User: Which part of the target's surface does the binder cover? The target is a putative restriction endonuclease from Actinokineospora, possibly just one domain of it, and the binder is a 64-residue minibinder.

Target: MSPTRTPIHMRVLARMFSQIDSQISQGLRVFPEVGIVVDVSSPTVRVPDLVITTAAVDQDEPLVRAEDVVLAVEIVSPGSELVDTTVKPFEYADAGIPNFWLVDPAPPVTVTVYSLADGNYEESQRAERGLEVVAPCELRIDLAALSR

Starting binder: DPIITKDGILIFDFKGKSFEIPIDKNGNLDEGAMQAAINAYDSEKEKASLKRYLKNIEKWIKKQ

Computed backbone of the complex, before any changes:
Amino acid sequence: MSPTRTPIHMRVLARMFSQIDSQISQGLRVFPEVGIVVDVSSPTVRVPDLVITTAAVDQDEPLVRAEDVVLAVEIVSPGSELVDTTVKPFEYADAGIPNFWLVDPAPPVTVTVYSLADGNYEESQRAERGLEVVAPCELRIDLAALSR
Amino acid sequence: DPIITKDGILIFDFKGKSFEIPIDKNGNLDEGAMQAAINAYDSEKEKASLKRYLKNIEKWIKKQ
Repeated sequence: MSPTRTPIHMRVLARMFSQIDSQISQGLRVFPEVGIVVDVSSPTVRVPDLVITTAAVDQDEPLVRAEDVVLAVEIVSPGSELVDTTVKPFEYADAGIPNFWLVDPAPPVTVTVYSLADGNYEESQRAERGLEVVAPCELRIDLAALSR
Repeated sequence: DPIITKDGILIFDFKGKSFEIPIDKNGNLDEGAMQAAINAYDSEKEKASLKRYLKNIEKWIKKQ
């Protein structure tokens, strides 16, 4: 049974979604909590807190193909830290998802940005207060505002 | 999903097979058990993937 999400987790999720949605490029889509098939052979489905896909995504299908995903975001929860910080990032990298953000919702909210390189995620940025990235598109996120 | 038991055993599934790997007092995964798990796969791609998976978990263990 998955841990119950706290109000602060849900607030950070919702506010990050809103900021991304207001800035996202026309060729991309942002979704909260969609299922992604990360391994077709098992199969394995994961539900990141937020996902950015290409516009090629089939929005009428309940599960999203990993090849349509350009960013997965996990907001760390107490009681699932091993899975959130090791298992899921490994699965996303193995599935070829080019960008991954790990969010610590405890104030001050921080984001660690990972980029895929040679089948592994490498940390490219760690941000407090404000995050600016150019991949998957230009995004400016006010991290301090996520927990207000 | 992987589990670390109170007795210091990492239990996990990887691509359809289940494994148990002891963890020593320094947070290192037992090398013999890791190699046995890696050797359960024929593909070099799968072996490399499992090595990365186990390194990520070991890194997390050592940070605790």

Reply: The site centers on a helical stretch of the target from Glu81 to Asp94, including the hydrophobic Leu82, Val83, Val87 and Phe90, along with Thr85 and Thr86. Around it lie Asp39 and Arg46 on strands, and loops carrying Ser42 and Gly119. All structures and binding effects here are computed predictions, not laboratory measurements.

User: The first trial changes the binder with Phe14Val, in its second strand, and Ser49Pro, in its second helix. What happens?

Reply: The variant is about as likely to bind as the start, by the model. Neither has a reliably predicted position on the target, so there are no contacts to compare. The start remains the best design so far.

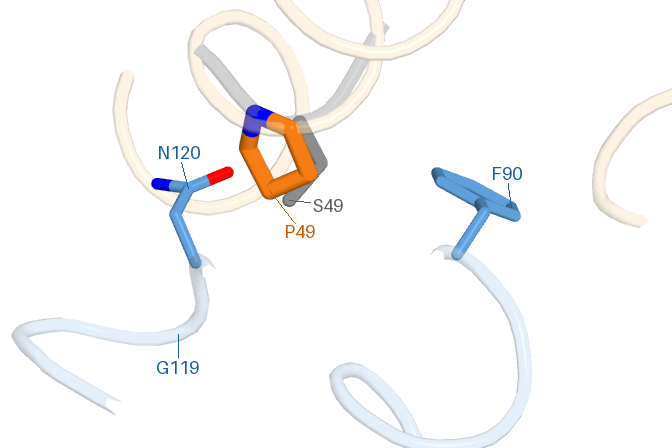
Ser49Pro near target Phe90, Gly119 and Asn120, with the old binder laid onto the new pose, the old side chain gray, the new one orange and target residues blue. Each close-up shows one of several predicted models, with close polar atoms joined by dashes; the text goes by what most predictions agree on, which may be fewer bonds.

User: What about Lys15Gly, in a loop, with Ile57Leu, in the second helix?

Reply: Performance in silico is essentially unchanged. Removing a charge and reshaping a hydrophobic side chain still yields no dependable binding arrangement, and neither change is kept.

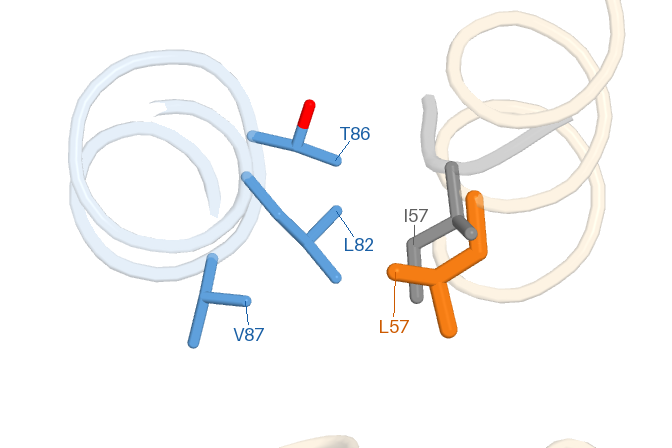
Ile57Leu beside target Leu82, Thr86 and Val87.

User: And Ile57Met with Trp60Tyr, both in the second helix?

Reply: This pair outperforms the start in silico by a wide margin and becomes the best design so far. A well-defined complex appears, with binder Met57 and Tyr60 both resting against target Leu82 and Thr86. Flexible methionine and a smaller aromatic side chain may fit this helical surface better than branched isoleucine and bulky tryptophan, though their contributions cannot be separated.

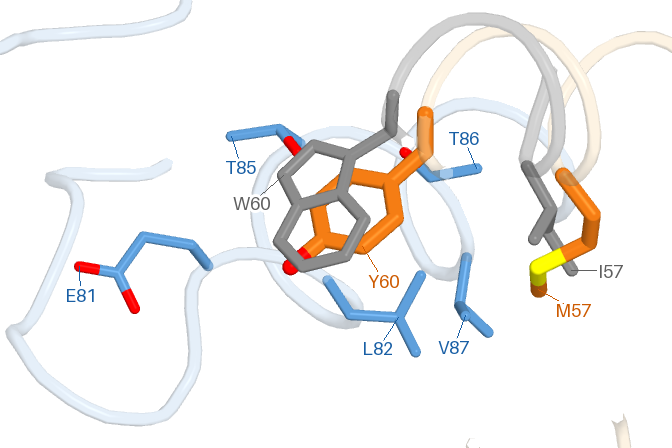
Trp60Tyr and Ile57Met with target Glu81, Leu82, Thr85, Thr86 and Val87.

User: Building on that, how do Tyr53Trp and Tyr60Ile fare?

Reply: They are predicted to be very damaging. In the best design so far, binder Tyr53 lies against target Phe90, and Tyr60 against Leu82 and Thr86; the variant has no clear placement. Tryptophan may crowd the first spot, or isoleucine may cover too little of the second. Both tyrosines stay.

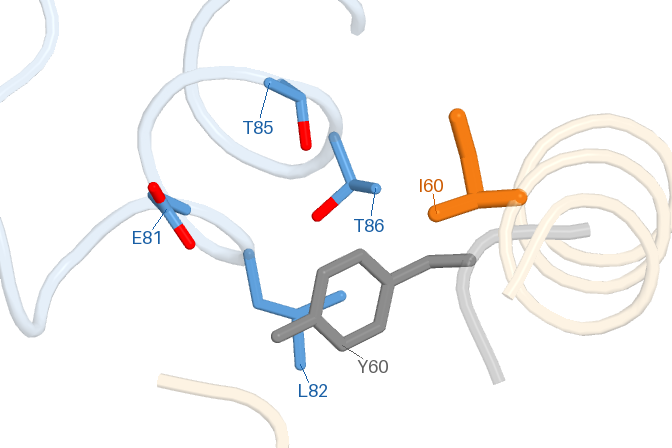
Tyr60Ile beside target Glu81, Leu82, Thr85 and Thr86.

User: Suppose the second helix takes Arg52Trp, Tyr53Trp and Met57Ile?

Reply: That design is far less likely to bind, by the model, and is dropped. Binder Arg52 leans on target Phe90 while forming a salt bridge with Asp94, a charge pairing tryptophan cannot make. The residues meeting Phe90 at position 53 and Leu82 and Thr86 at position 57 change too, so any of the three could explain why the complex becomes uncertain.

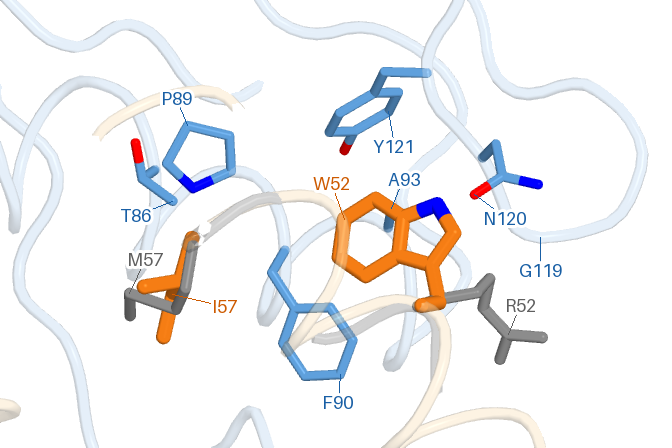
Arg52Trp and Met57Ile, with the variant laid onto the earlier design's pose, near target Thr86, Phe90 and Gly119.

User: What do Asp1Val, Pro2Ala and Phe14Leu do?

Reply: Together they underperform badly in silico, leaving no convincing complex, and are set aside. At the binder's N-terminus, Asp1 pairs with target Arg46 and touches Val83, while Pro2 nestles against Leu82 and Val87. Valine lacks the charge and alanine lacks the ring. Binder Phe14 contacts target Phe90, but this trial cannot show what leucine alone does there.

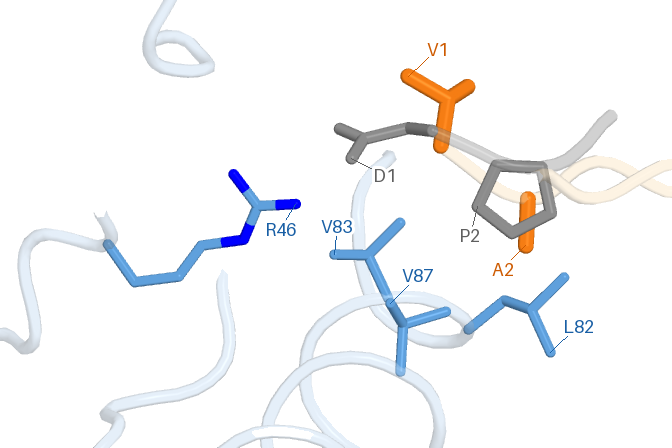
Pro2Ala and Asp1Val with target Arg46, Leu82, Val83 and Val87.

User: How about Asp1Glu, Phe14Leu and Arg52Ile?

Reply: The combination is predicted to be severely damaging and is not kept. The model can no longer place the binder with confidence. Glutamate preserves the charge facing target Arg46 but has a longer reach, and leucine remains hydrophobic beside Phe90. Isoleucine cannot replace the salt bridge from binder Arg52 to target Asp94, which is a plausible but unproven cause.

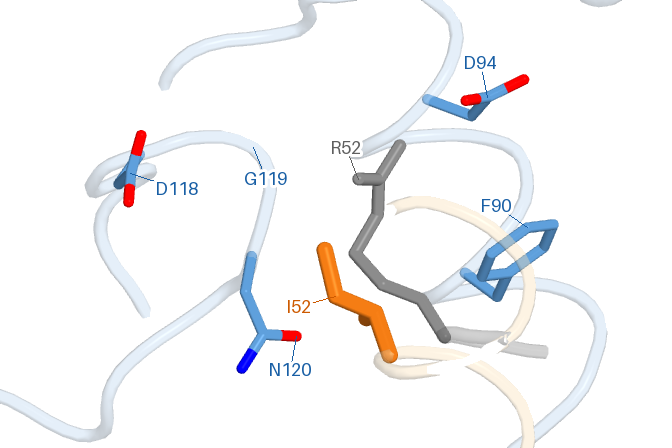
Arg52Ile among target Phe90, Asp94, Asp118, Gly119 and Asn120.

User: What follows from Gly16Thr and Tyr53Leu?

Reply: Binding becomes much less likely, by the model, so both are discarded. Binder Gly16 only grazes target Ser42, but glycine permits loop shapes that threonine resists. Leucine at 53 gives up the aromatic ring against target Phe90. Either could account for the loss of a defined complex.

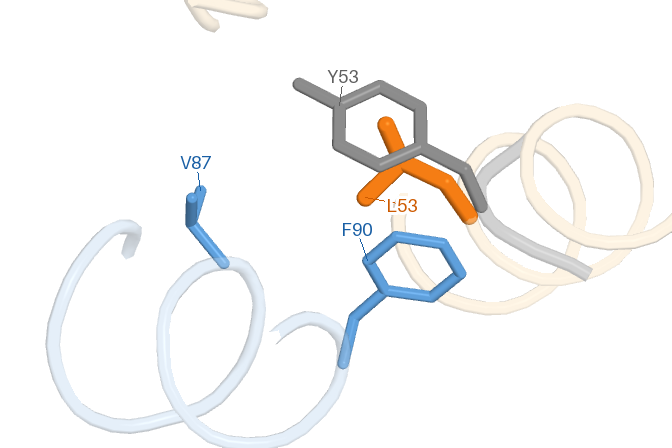
Tyr53Leu, with the variant laid onto the earlier design's pose, beside target Val87 and Phe90.

User: And two asparagines, Lys15Asn and Met57Asn?

Reply: This variant falls far short of the best design so far in silico and is dropped, with no trustworthy placement. Binder Lys15 forms salt bridges with target Asp39 and Asp94, which a short, neutral amide cannot reproduce. At 57, the same polar group probably suits Leu82 less well than methionine does.

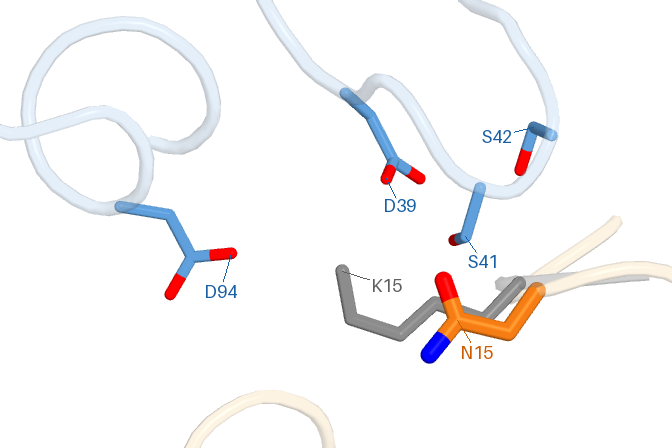
Lys15Asn, with the variant laid onto the earlier design's pose, near target Asp39, Ser41, Ser42 and Asp94.

User: How does the binder take Asn56Asp with Tyr60Phe?

Reply: Both look modest, yet the pair is predicted to be highly damaging and is not carried forward. Binder Asn56 just brushes target Thr86 and Phe90, and aspartate would put a charge by that largely nonpolar patch. Phenylalanine keeps the ring for Leu82 and Thr86 but loses the hydroxyl. With the complex now uncertain, the contacts cannot say which matters.

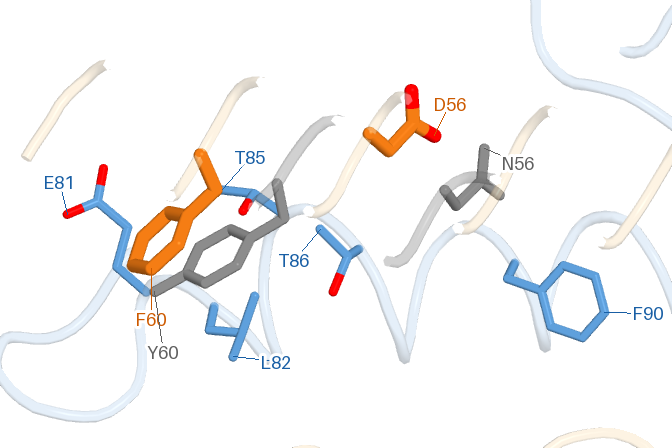
Tyr60Phe and Asn56Asp with target Glu81, Leu82, Thr85, Thr86 and Phe90.

User: What about Asp1Gln and Tyr60Gln?

Reply: They underperform heavily in silico, and the best design so far stands. Glutamine offers neither the negative charge that binder Asp1 presents to target Arg46 nor the broad face that Tyr60 lays on Leu82 and Thr86. No reliable arrangement emerges in their absence.

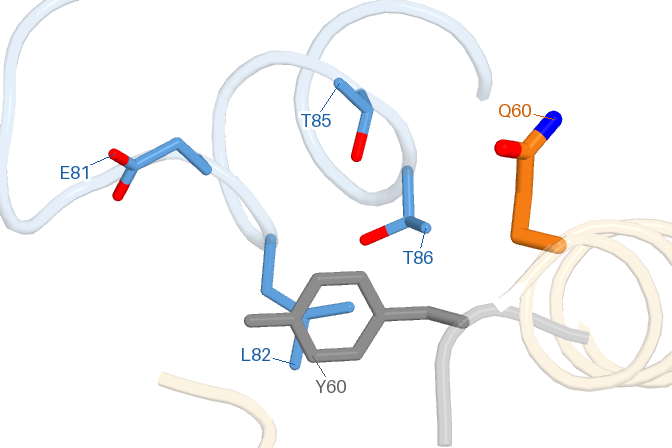
Tyr60Gln beside target Glu81, Leu82, Thr85 and Thr86.

User: And Lys15His with Tyr60Arg?

Reply: By the model, this variant is far less likely to bind, and it is set aside without a settled position on the target. Histidine is shorter than lysine and mostly neutral, so it is probably a poor partner for target Asp39 and Asp94. Arginine puts a flexible, charged chain where a ring met Leu82 and Thr86.

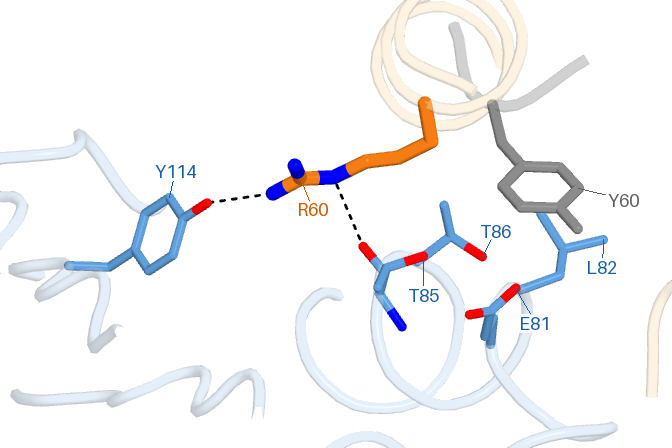
Tyr60Arg near target Glu81, Leu82, Thr85, Thr86 and Tyr114.

User: What comes of Ala40Ser, in the first helix, and Asn56Ala, in the second?

Reply: The pair is predicted to be advantageous, and it becomes the best design so far. Binder position 40 has no consistent contact with the target before or after. Ala56 still skims target Thr86 but no longer reaches Phe90, and binder Met57 loses its contact with Thr86. These contacts do not explain the gain. Alanine favors helices more than asparagine does and may steady this one, but neither change is tested alone.

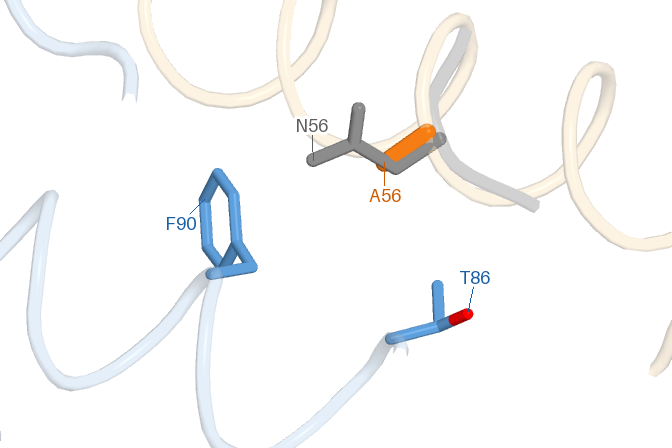
Asn56Ala beside target Thr86 and Phe90.

User: From there, how do Ile9Thr, in the second strand, and Gln35Glu, in the first helix, fare?

Reply: They are predicted to be tolerated, performing about the same as the best design so far. Neither binder position engages the target steadily, with the old residue or the new, which may explain the indifference. Neither change is adopted in this trial.

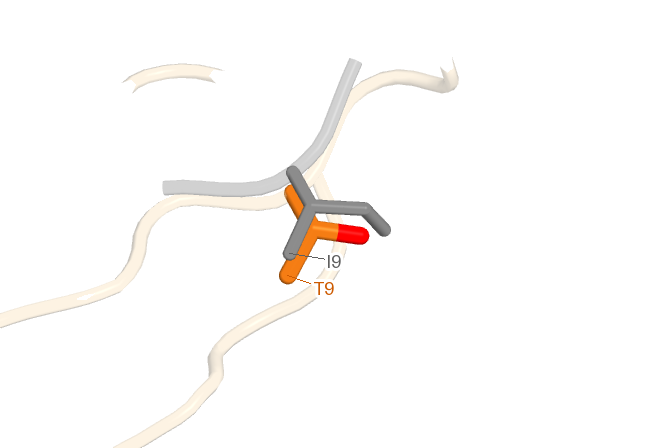
Ile9Thr, with no target residue close enough to be drawn.

User: What about Asp1Asn, Tyr53Ala and Tyr60Ala?

Reply: That set greatly underperforms in silico and is rejected. It removes the charge facing target Arg46 and strips away the rings lying on Phe90 and on Leu82 and Thr86. Alanine is probably too small to cover either patch, and the model finds no firm placement.

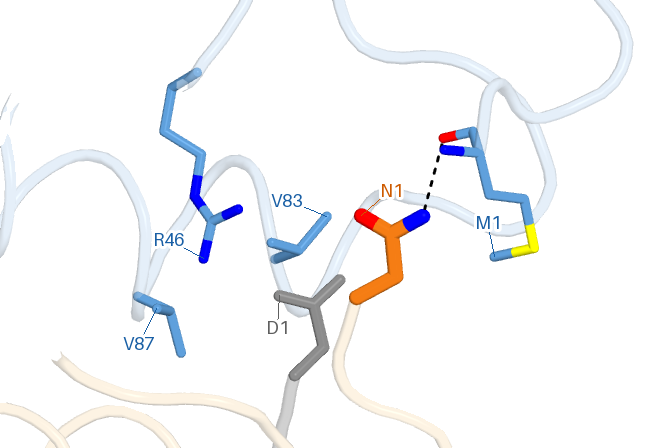
Asp1Asn with target Met1, Arg46, Val83 and Val87.

User: And Asp1Glu, Phe14Gln and Arg52Glu?

Reply: The predicted effect is very damaging, so none is kept. Binder Arg52 now pairs with target Asp94 and lies against Gly119, and glutamate would likely repel that aspartate. Glutamine also puts a polar group against target Phe90, while the acid facing Arg46 grows longer. The variant has no dependable complex from which to apportion the loss.

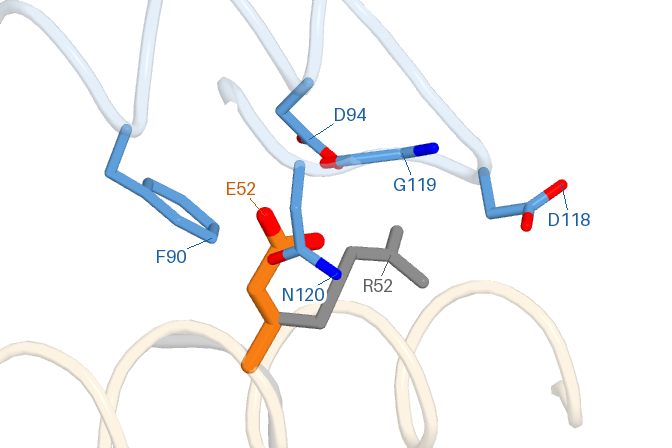
Arg52Glu, with the variant laid onto the earlier design's pose, near target Phe90, Asp94 and Gly119.

User: How does Asp1Asn do alongside Met57Ile?

Reply: The design is much less likely to bind, by the model, and is dropped, although this time the complex stays well defined. Binder Asn1 still touches target Val83, but the salt bridge to Arg46 becomes a hydrogen bond. Ile57 gives up methionine's contact with Leu82 and only glances off Thr86. Elsewhere, binder Tyr53 gains contact with target Val87, and Tyr60 with Glu81. Those additions apparently do not make up for the lost charge pairing, the lost Leu82 contact, or both.

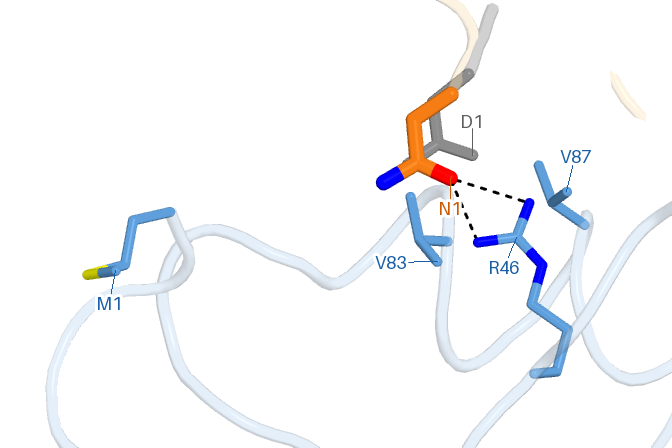
Asp1Asn beside target Met1, Arg46, Val83 and Val87.

User: What if three neighbors change together, Phe14Asn, Lys15Phe and Gly16Ala?

Reply: In silico, the result underperforms by a long way and is not retained. Asparagine takes the hydrophobic side chain away from target Phe90, phenylalanine cannot form salt bridges with Asp39 and Asp94, and alanine may strain the loop near Ser42. The binder's position becomes unclear, and no single change can be blamed.

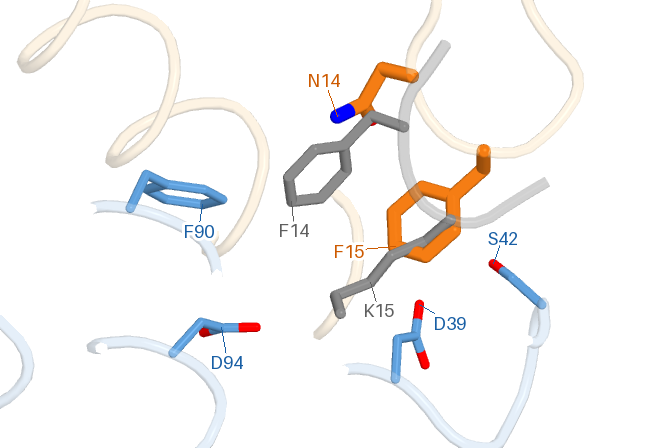
Lys15Phe and Phe14Asn with target Asp39, Ser42, Phe90 and Asp94.

User: And Ile9Thr, Phe14Leu and Ile21Val, all in the binder's strands?

Reply: This variant outperforms the best design so far in silico, and all three changes are carried forward. Binder Leu14 sits against target Phe90 as phenylalanine did, while positions 9 and 21 remain without lasting target contacts. The contacts offer no clear reason for the gain. Leucine is evidently compatible here, which suggests that the earlier losses involving Phe14Leu arose from the accompanying changes, though the background also differs.

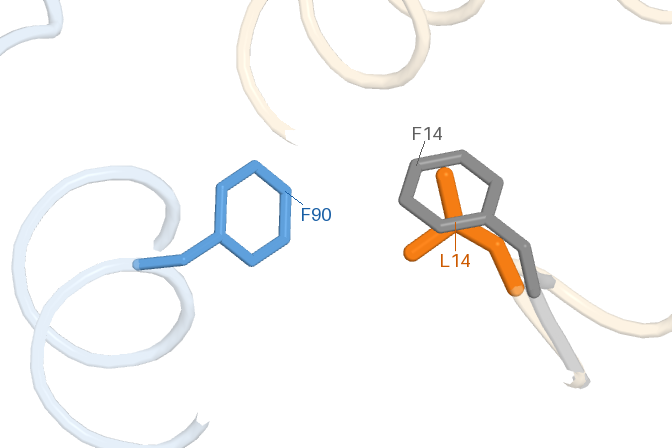
Phe14Leu beside target Phe90.

User: Which design comes out best overall?

Reply: That one, which is far more likely to bind than the start, by the model, and has a confidently predicted interface. It carries Ile9Thr, Phe14Leu, Ile21Val, Ala40Ser, Asn56Ala, Ile57Met and Trp60Tyr.

Final binder: DPIITKDGTLIFDLKGKSFEVPIDKNGNLDEGAMQAAINSYDSEKEKASLKRYLKAMEKYIKKQ

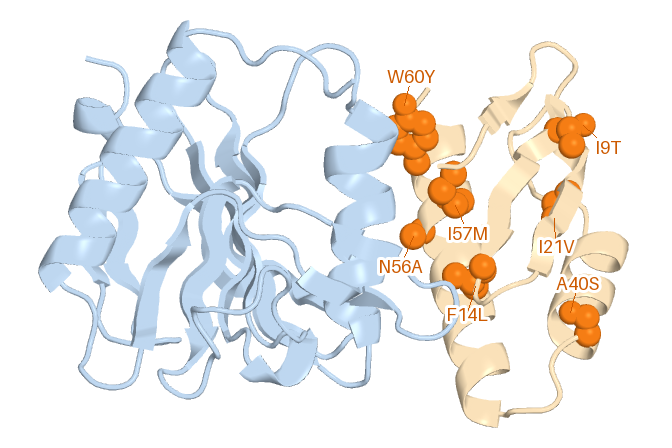
The whole final complex, with the target pale blue, the binder pale orange and the side chains that differ from the start as orange spheres.

User: So what does this target want from a binder?

Reply: The predictions favor hydrophobic cover along the target's helix, flanked by matched charges. Target Leu82 is met by binder Met57 and Tyr60, with the tyrosine also on Thr86, and by Pro2, which reaches Val87 as well. Target Phe90 takes tyrosine at binder position 53, leucine or phenylalanine at 14, and the long side chain of Arg52.

Among the charges, the predictions favor aspartate at binder position 1 for target Arg46, and the positive Lys15 and Arg52 for target Asp94. In the final model, binder Ser49 also hydrogen-bonds to Asp94, and Arg52 to the backbone of target Gly119. Small alanine appears to suit binder position 56, and there is some latitude at 9, 21, 35 and 40, which make no steady target contact.

The predictions argue against removing or reversing those charges, replacing either tyrosine, returning to isoleucine at 57, or putting polar amides at 14 or 57. Because every trial combines changes, these are patterns across variants, and no position's individual effect is established.